# Substitutions in a minibinder against a Winogradskyella DUF4382 protein

The target was a DUF4382 domain-containing protein from Winogradskyella.

Target sequence: MKHLDLVKLFTFAFVIFLGTTSCSQDELSNGELSGVTVSLKTTSSDANDVFLEIDDVQVRISDDVDSLSSWVSLKTINSGTHNVSDLNDDLELMLVDQFEMASTYIYEIRLVLGDNNFLNINETLVSLDIEGAGSKTPSNLVETEFTANSVYNVVINLDLDQSISYNESEGMMTFNPRLYTEIRQIEY

Starting binder sequence: DRFFRRLFRLLRLFRFIRQRFHYRVENADDGNPDELREIFREFLRYFRNFLEQLRDLFRDYYDDA

The predicted pose of the binder on its target:
Amino acid sequence: MKHLDLVKLFTFAFVIFLGTTSCSQDELSNGELSGVTVSLKTTSSDANDVFLEIDDVQVRISDDVDSLSSWVSLKTINSGTHNVSDLNDDLELMLVDQFEMASTYIYEIRLVLGDNNFLNINETLVSLDIEGAGSKTPSNLVETEFTANSVYNVVINLDLDQSISYNESEGMMTFNPRLYTEIRQIEY
Amino acid sequence: DRFFRRLFRLLRLFRFIRQRFHYRVENADDGNPDELREIFREFLRYFRNFLEQLRDLFRDYYDDA
């Protein structure tokens, strides 16, 4: 009786151990990994400082836009409020540093913005309110497969000129993010 | 209400000004007086901006009352 119960317990524990390994590799049917680096740069025609709170960078790995499990955090390394107006072709902000993830198809990439955003305009520092439904998580469809044993360099381009406007009816500056995303495979 | 929305924006603005000043002072190059001077000048400019916006908020409130 005890030996039979012990065998059942051992078998169950062994299955759980194998299951946890499989669960850690769920969605990783091949067991292969890809590397991802994400940087931010901006386009601006003026010298105004723009401070944005960046909380996370995420990718959607499933066709279901509304499921929370469809979005995967890339473990952002420089979260917080940044002067993004200084970012250009010569100076990019690294948000993700060679994050290893399961080889998979990527549908979409998004920035997750916080509430602490500001604009320095005409020597005056003012609040910059994110306006519009879903504008705190601006995104691009990228529809690209991240193949195993490859490294991808993702550059998110934020057009500050098209993203910032004055709301005359509320008398305030607003932010409606306009993004463009470029992806390059670095290693084959 | 519009007054409270504007007040909360200003409170976040002041928090940002304080946090940025603290961060820049902590990361300033030791013994570089020109850098410290610029950090203080920035803080005073932003703080003046904040006080002016706060004054305008209360002035608008009283004019509407």

Every structure and binding outcome described here was predicted computationally, and none was measured.

1. The first variant put tyrosine in place of both Arg9 and Phe16 on the binder's first helix. Arg9 had rested against the target's Ser127 and formed a salt bridge with its Asp129, while Phe16 had packed against the target's Phe51, Thr81, Phe118 and Leu125. Predicted engagement of the target waned sharply, and the starting design remained the baseline. The variant could not be placed on the target with confidence. Losing a charge pair could have been costly, as could pushing a hydroxyl into a largely hydrophobic patch, and the two effects could not be separated.

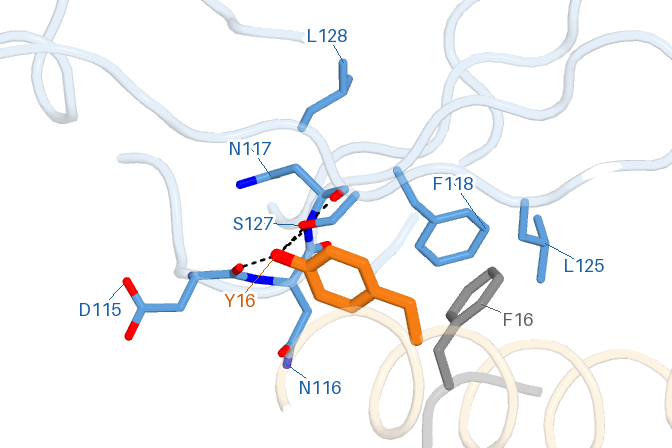
Tyrosine in place of binder Phe16 near target Phe118, Leu125 and Ser127, with the old side chain in gray, the new one in orange and target residues in blue. Only one of the repeated predictions is pictured each time, with dashes for its possible hydrogen bonds; the discussion ignores those that don't recur across predictions.

2. Next came asparagine in place of Arg12 on the first helix and tryptophan in place of Gln53 on the second. Arg12 had only grazed the target's Asp115, Asn116 and Phe118, and Gln53 had hydrogen-bonded to the backbone of its Leu125. The modeled complex suggested that the pair loosened binding, so the baseline stood. Asn12 brushed target Asn116 and Phe118, while Trp53 lay against target Val126 and Ser127 without the hydrogen bond. The binder shifted, gaining packing from Arg45 and Asn49 but losing the contact between its Ile17 and target Leu125. The bulky indole may have forced that move, though the change at position 12 could have contributed.

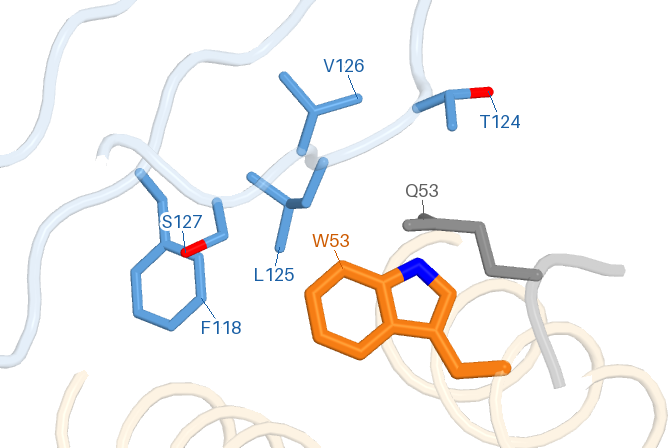
Tryptophan in place of binder Gln53, beside target Leu125, Val126 and Ser127.

3. Tyrosine in place of Gln53 was the sole substitution here, again at the position bonded to the backbone of target Leu125. Next to the baseline, this variant was predicted to bind worse, and it was dropped. Tyr53 kept the hydrogen bond and binder Arg45 gained packing against target Glu123, but binder Ile17 again lost touch with Leu125. An aromatic ring here seemed to disturb the neighboring hydrophobic fit even with the bond intact.

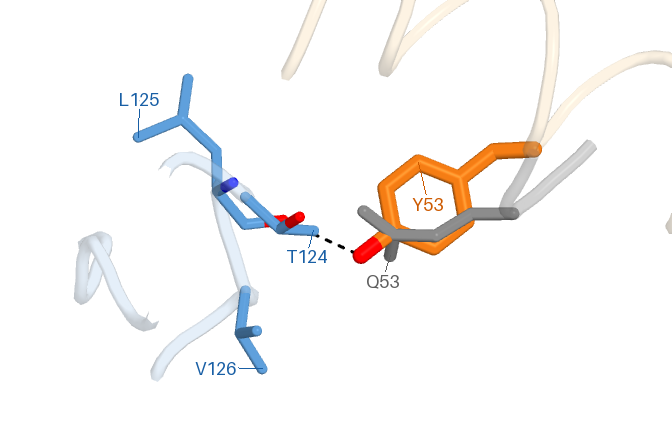
Tyrosine in place of binder Gln53, with target Thr124, Leu125 and Val126.

4. This variant combined methionine in place of Ile17 with glycine in place of Gln53. Both original residues had contacted target Leu125, one through packing and the other through its hydrogen bond. Computed engagement fell steeply, and neither substitution was kept. No reliable binding arrangement emerged. Methionine is more flexible than isoleucine, and glycine has no side chain and tends to weaken helices, so the hold on Leu125 may have slackened from both helices at once.

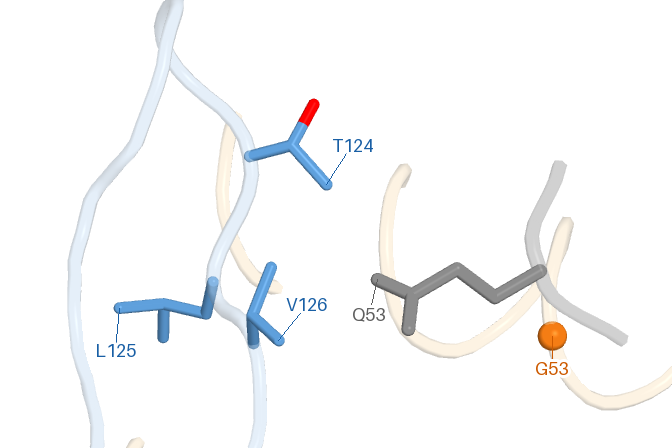
Glycine in place of binder Gln53, with target Thr124, Leu125 and Val126.

5. Tryptophan went in place of Tyr46, a second-helix residue that had packed against target Leu125. The modeled complex indicated tighter binding, and this variant became the baseline. Trp46 kept that contact, reached the target's Phe51 and Asn120, and hydrogen-bonded to Asn120. Binder Leu13 also gained packing on target Val126, and binder Arg45 on target Glu123, although the bonds from binder Asn49 and Gln53 to the Leu125 backbone disappeared in this model. The indole probably suited the site because it offers both a broad nonpolar face and a hydrogen-bond donor, matching a spot where hydrophobic and polar residues meet.

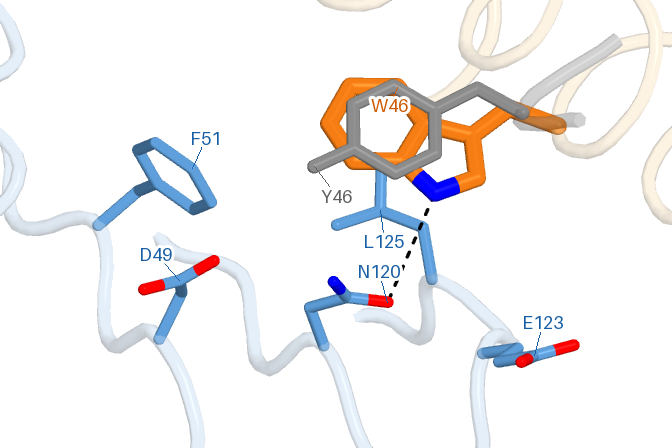
Tryptophan in place of binder Tyr46, among target Phe51, Asn120, Glu123 and Leu125.

6. Glutamine in place of Glu42 was paired with valine in place of Leu44. Neither second-helix residue had been in sustained contact with the target. Compared with the baseline, the variant was expected to bind better, and both substitutions were carried forward. Gln42 just reached target Asn120, Val44 made no lasting contact, and binder Arg45 regained the salt bridge to target Glu123 seen in the starting design. Removing a nearby negative charge might have freed Arg45 to pair with the target, but neither substitution was tested alone.

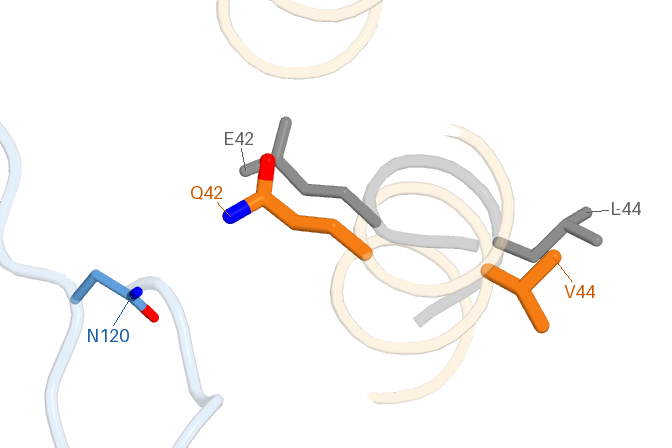
Glutamine in place of binder Glu42 and valine in place of Leu44, with target Asn120.

7. Histidine went in place of Leu13, and valine in place of Gln53. Leu13 had nestled against the target's Phe118, Leu125 and Val126, and in the current baseline Gln53 was once more bonded to the Leu125 backbone. Predicted engagement dropped markedly, leaving the baseline as it was. The model gave no trustworthy placement. A polar imidazole is a poor match for such greasy neighbors, and valine's side chain cannot hydrogen-bond, so either change might have been responsible.

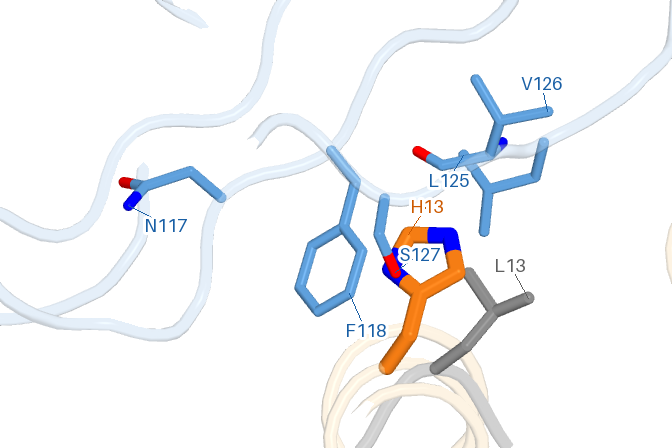
Histidine in place of binder Leu13, with the variant laid onto the earlier design's pose near target Phe118, Leu125 and Val126.

8. This variant had asparagine in place of Arg20 and tyrosine back in place of Trp46. Arg20, on the first helix, had leaned on target Phe51, while Trp46 had spanned target Phe51, Asn120 and Leu125. The modeled complex pointed to much looser binding, and the pair was discarded. Asn20 made no lasting contact, Tyr46 packed only against Leu125, and binder Leu13 lost target Val126. Both positions had let go of Phe51, which plausibly made the loss so large, along with the missing hydrogen bond to Asn120.

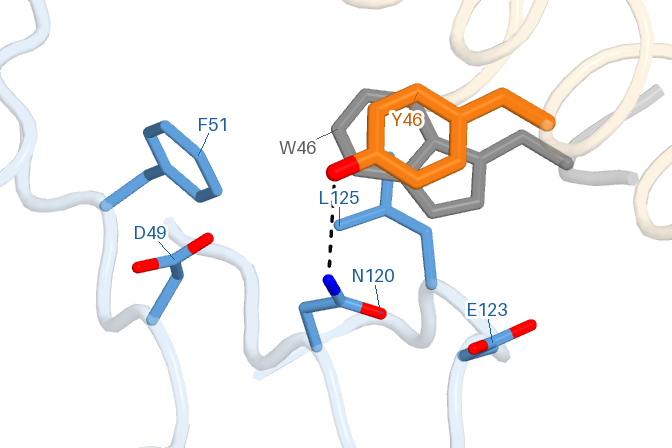
Tyrosine in place of binder Trp46, with target Phe51, Asn120, Glu123 and Leu125.

9. Lysine in place of Arg2 came with glycine in place of Asn49. Arg2, near the binder's N-terminus, had no regular partner on the target, whereas Asn49 had packed against target Thr124. Next to the baseline, the variant was predicted to bind better, and it became the new baseline. Lys2 skimmed the target's Ser169 and Glu170, and Gly49 was only faintly in touch with Thr124. These contacts did not explain the gain. Removing a side chain may have eased the second helix's fit, or the lysine may have helped near an acidic loop.

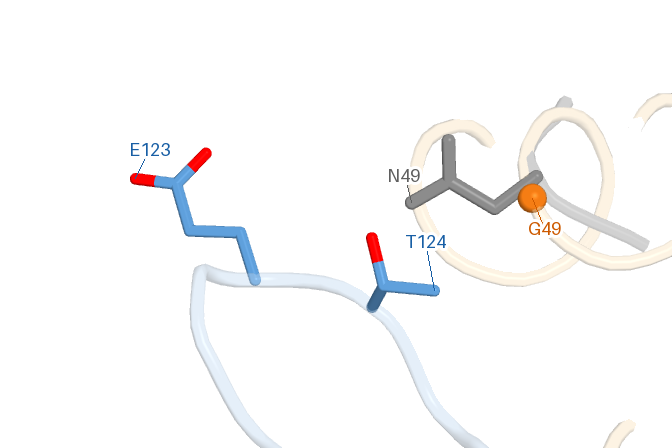
Glycine in place of binder Asn49, next to target Glu123 and Thr124.

10. Isoleucine went in place of His22 and aspartate in place of Tyr23, at first-helix positions with no persistent target contact. Computed engagement was essentially unchanged, and the baseline was retained. The new side chains also stayed clear of the target, which probably explained why such different chemistry mattered so little.

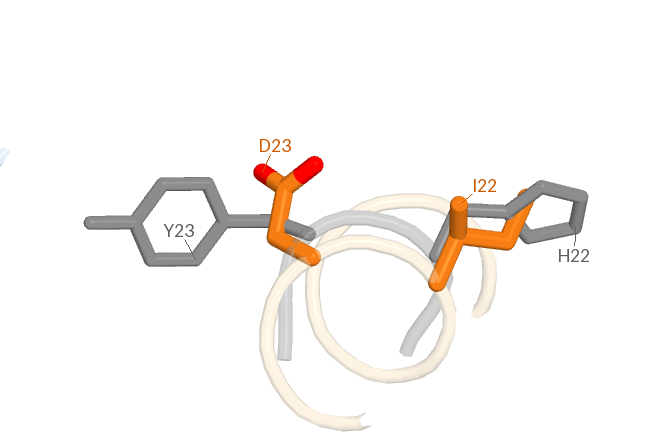
Isoleucine in place of binder His22 and aspartate in place of Tyr23, with no target residue close enough to be drawn.

11. Alanine in place of Arg15 was combined with aspartate in place of Trp46. Arg15 had made no lasting target contact, while Trp46 had packed against target Phe51, Asn120 and Leu125 and hydrogen-bonded to Asn120. The modeled complex suggested looser binding, so the baseline held. Ala15 stayed out of contact, Asp46 merely grazed Leu125, and binder Arg45 lost both its packing and its salt bridge with target Glu123. The aspartate was the likelier cause, being too short to cover the hydrophobic surface and liable to repel Glu123.

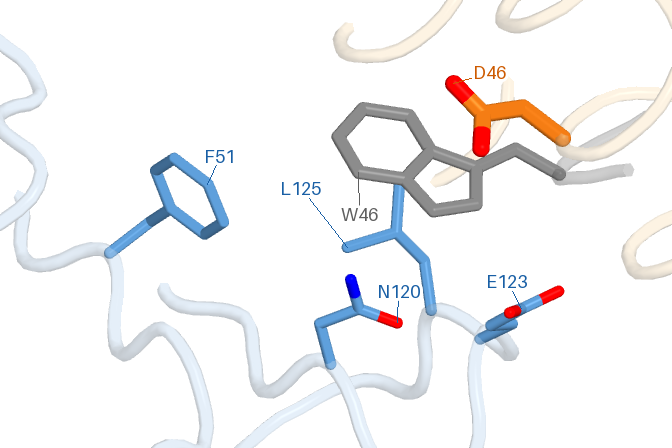
Aspartate in place of binder Trp46, with target Phe51, Asn120, Glu123 and Leu125.

12. Alanine in place of Arg15 appeared again, now with isoleucine in place of His22. Neither original residue had held onto the target. Against the baseline, this variant was expected to bind about equally well, and it was not adopted. Both positions remained out of contact. The tolerance for Ala15 strengthened the case that Asp46 had caused the previous decline.

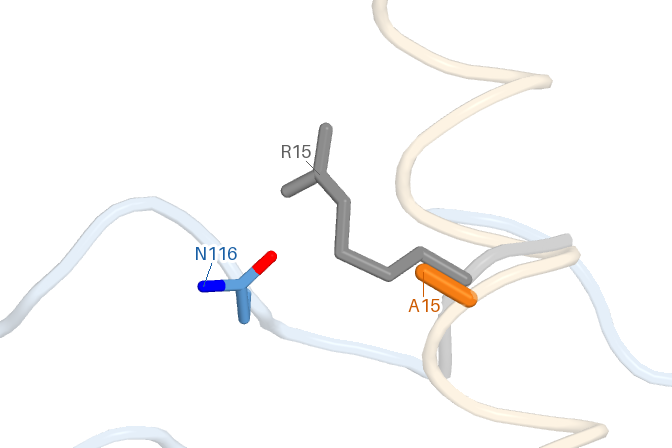
Alanine in place of binder Arg15, with target Asn116.

13. Asparagine went in place of Arg6, which had lacked a steady partner, and methionine in place of Leu13, which had packed against target Phe118, Leu125 and Val126. Predicted engagement stayed about level, and the baseline did not change. Met13 preserved those contacts and extended to target Ser127, Asn6 brushed target Met172, and binder Arg9 lost its packing against target Asp129. Methionine apparently served as a fair hydrophobic stand-in for leucine, consistent with a need for a nonpolar side chain here.

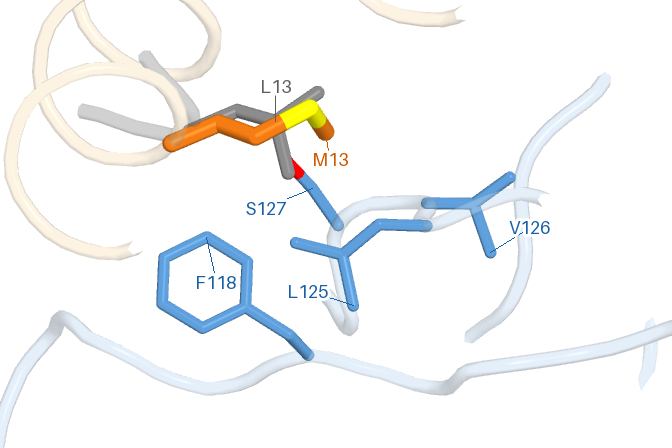
Methionine in place of binder Leu13, against target Phe118, Leu125, Val126 and Ser127.

14. Methionine in place of Lys2 was tried with tyrosine in place of Arg15. Lys2 had lightly touched target Ser169 and Glu170, and Arg15 had been outside the interface. The modeled complex showed no appreciable change in binding, so the baseline stayed. Met2 still grazed Glu170, and Tyr15 found no partner. A positive charge at position 2 thus seemed dispensable, hinting that Gly49 had mattered more in variant 9, although it was never isolated.

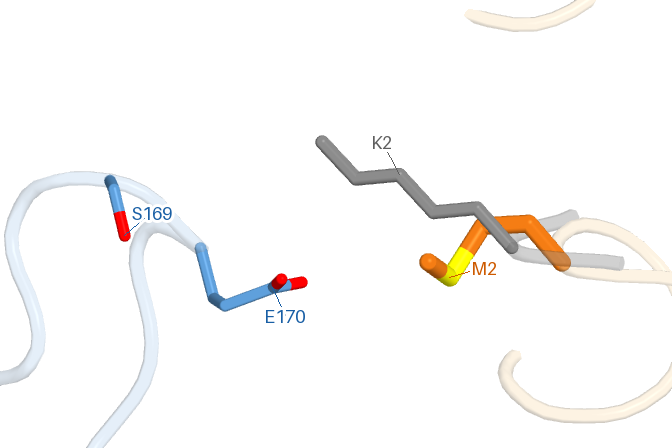
Methionine in place of binder Lys2, near target Ser169 and Glu170.

15. Isoleucine in place of His22 was tested by itself, at a position with no sustained target contact. Next to the baseline, the variant was predicted to bind about as well, and it was not carried forward. Ile22 did not engage the target either, in keeping with both earlier variants that contained it.

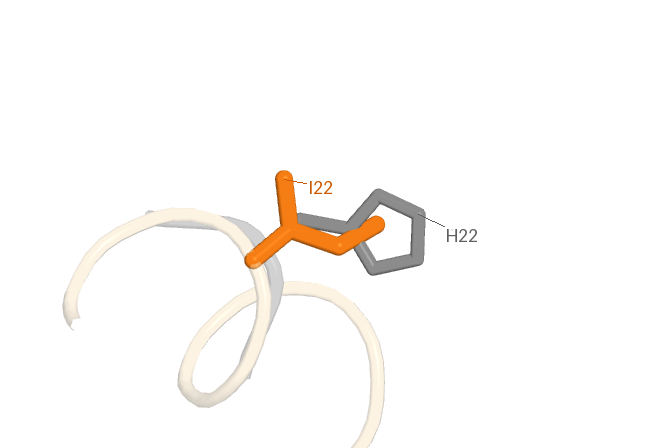
Isoleucine in place of binder His22, with no target residue near enough to be shown.

16. Methionine went in place of Arg9, and phenylalanine in place of Arg20. Arg9 had packed against the target's Asp129 and Met172 and formed a salt bridge with Asp129, while Arg20 had rested on target Phe51. Computed engagement waned severely, and the baseline was kept. No dependable bound arrangement was found. As in variant 1, an uncharged residue at position 9 could not form the salt bridge, but a rigid ring at position 20 might also have fitted poorly, so the cause remained uncertain.

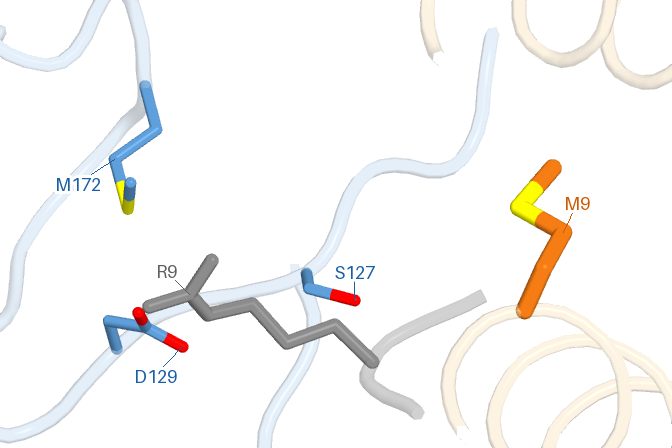
Methionine in place of binder Arg9, with the variant laid onto the earlier design's pose near target Ser127, Asp129 and Met172.

The best design overall was variant 9, which carried Lys2, Gln42, Val44, Trp46 and Gly49. It was predicted to bind far better than the starting design, and its interface was modeled with confidence.

Final binder sequence: DKFFRRLFRLLRLFRFIRQRFHYRVENADDGNPDELREIFRQFVRWFRGFLEQLRDLFRDYYDDA

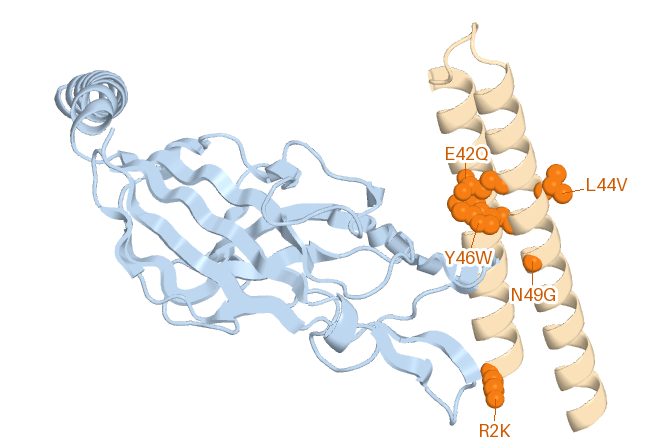
The whole final complex, with the target in pale blue, the binder in pale orange and the side chains that differ from the start as orange spheres.

The predictions favored a binder that covered the target's Phe51, Phe118, Leu125 and Val126 with nonpolar side chains. On the binder, that meant leucine or methionine at position 13, phenylalanine at 16, isoleucine at 17 and tryptophan at 46. Trp46, which also hydrogen-bonded to target Asn120, was the only improvement traced to a single substitution.

Around that core, the favored design paired binder Arg9 with target Asp129 and binder Arg45 with target Glu123. Its Arg12 rested on target Asp115, its Arg20 lay against target Phe51, and its Gln53 bonded to the backbone of target Leu125. Gln42, Val44 and Gly49 arrived in beneficial pairs, with their individual roles unresolved, while binder positions 2, 6, 15, 22 and 23 tolerated changes.

The predictions argued against aromatic residues at binder position 53 and against shrinking Trp46 or making it acidic. They also disfavored replacing Arg9 or Arg20, adding polarity at 13 or 16, and putting glycine or valine at 53, although that evidence came only from paired substitutions.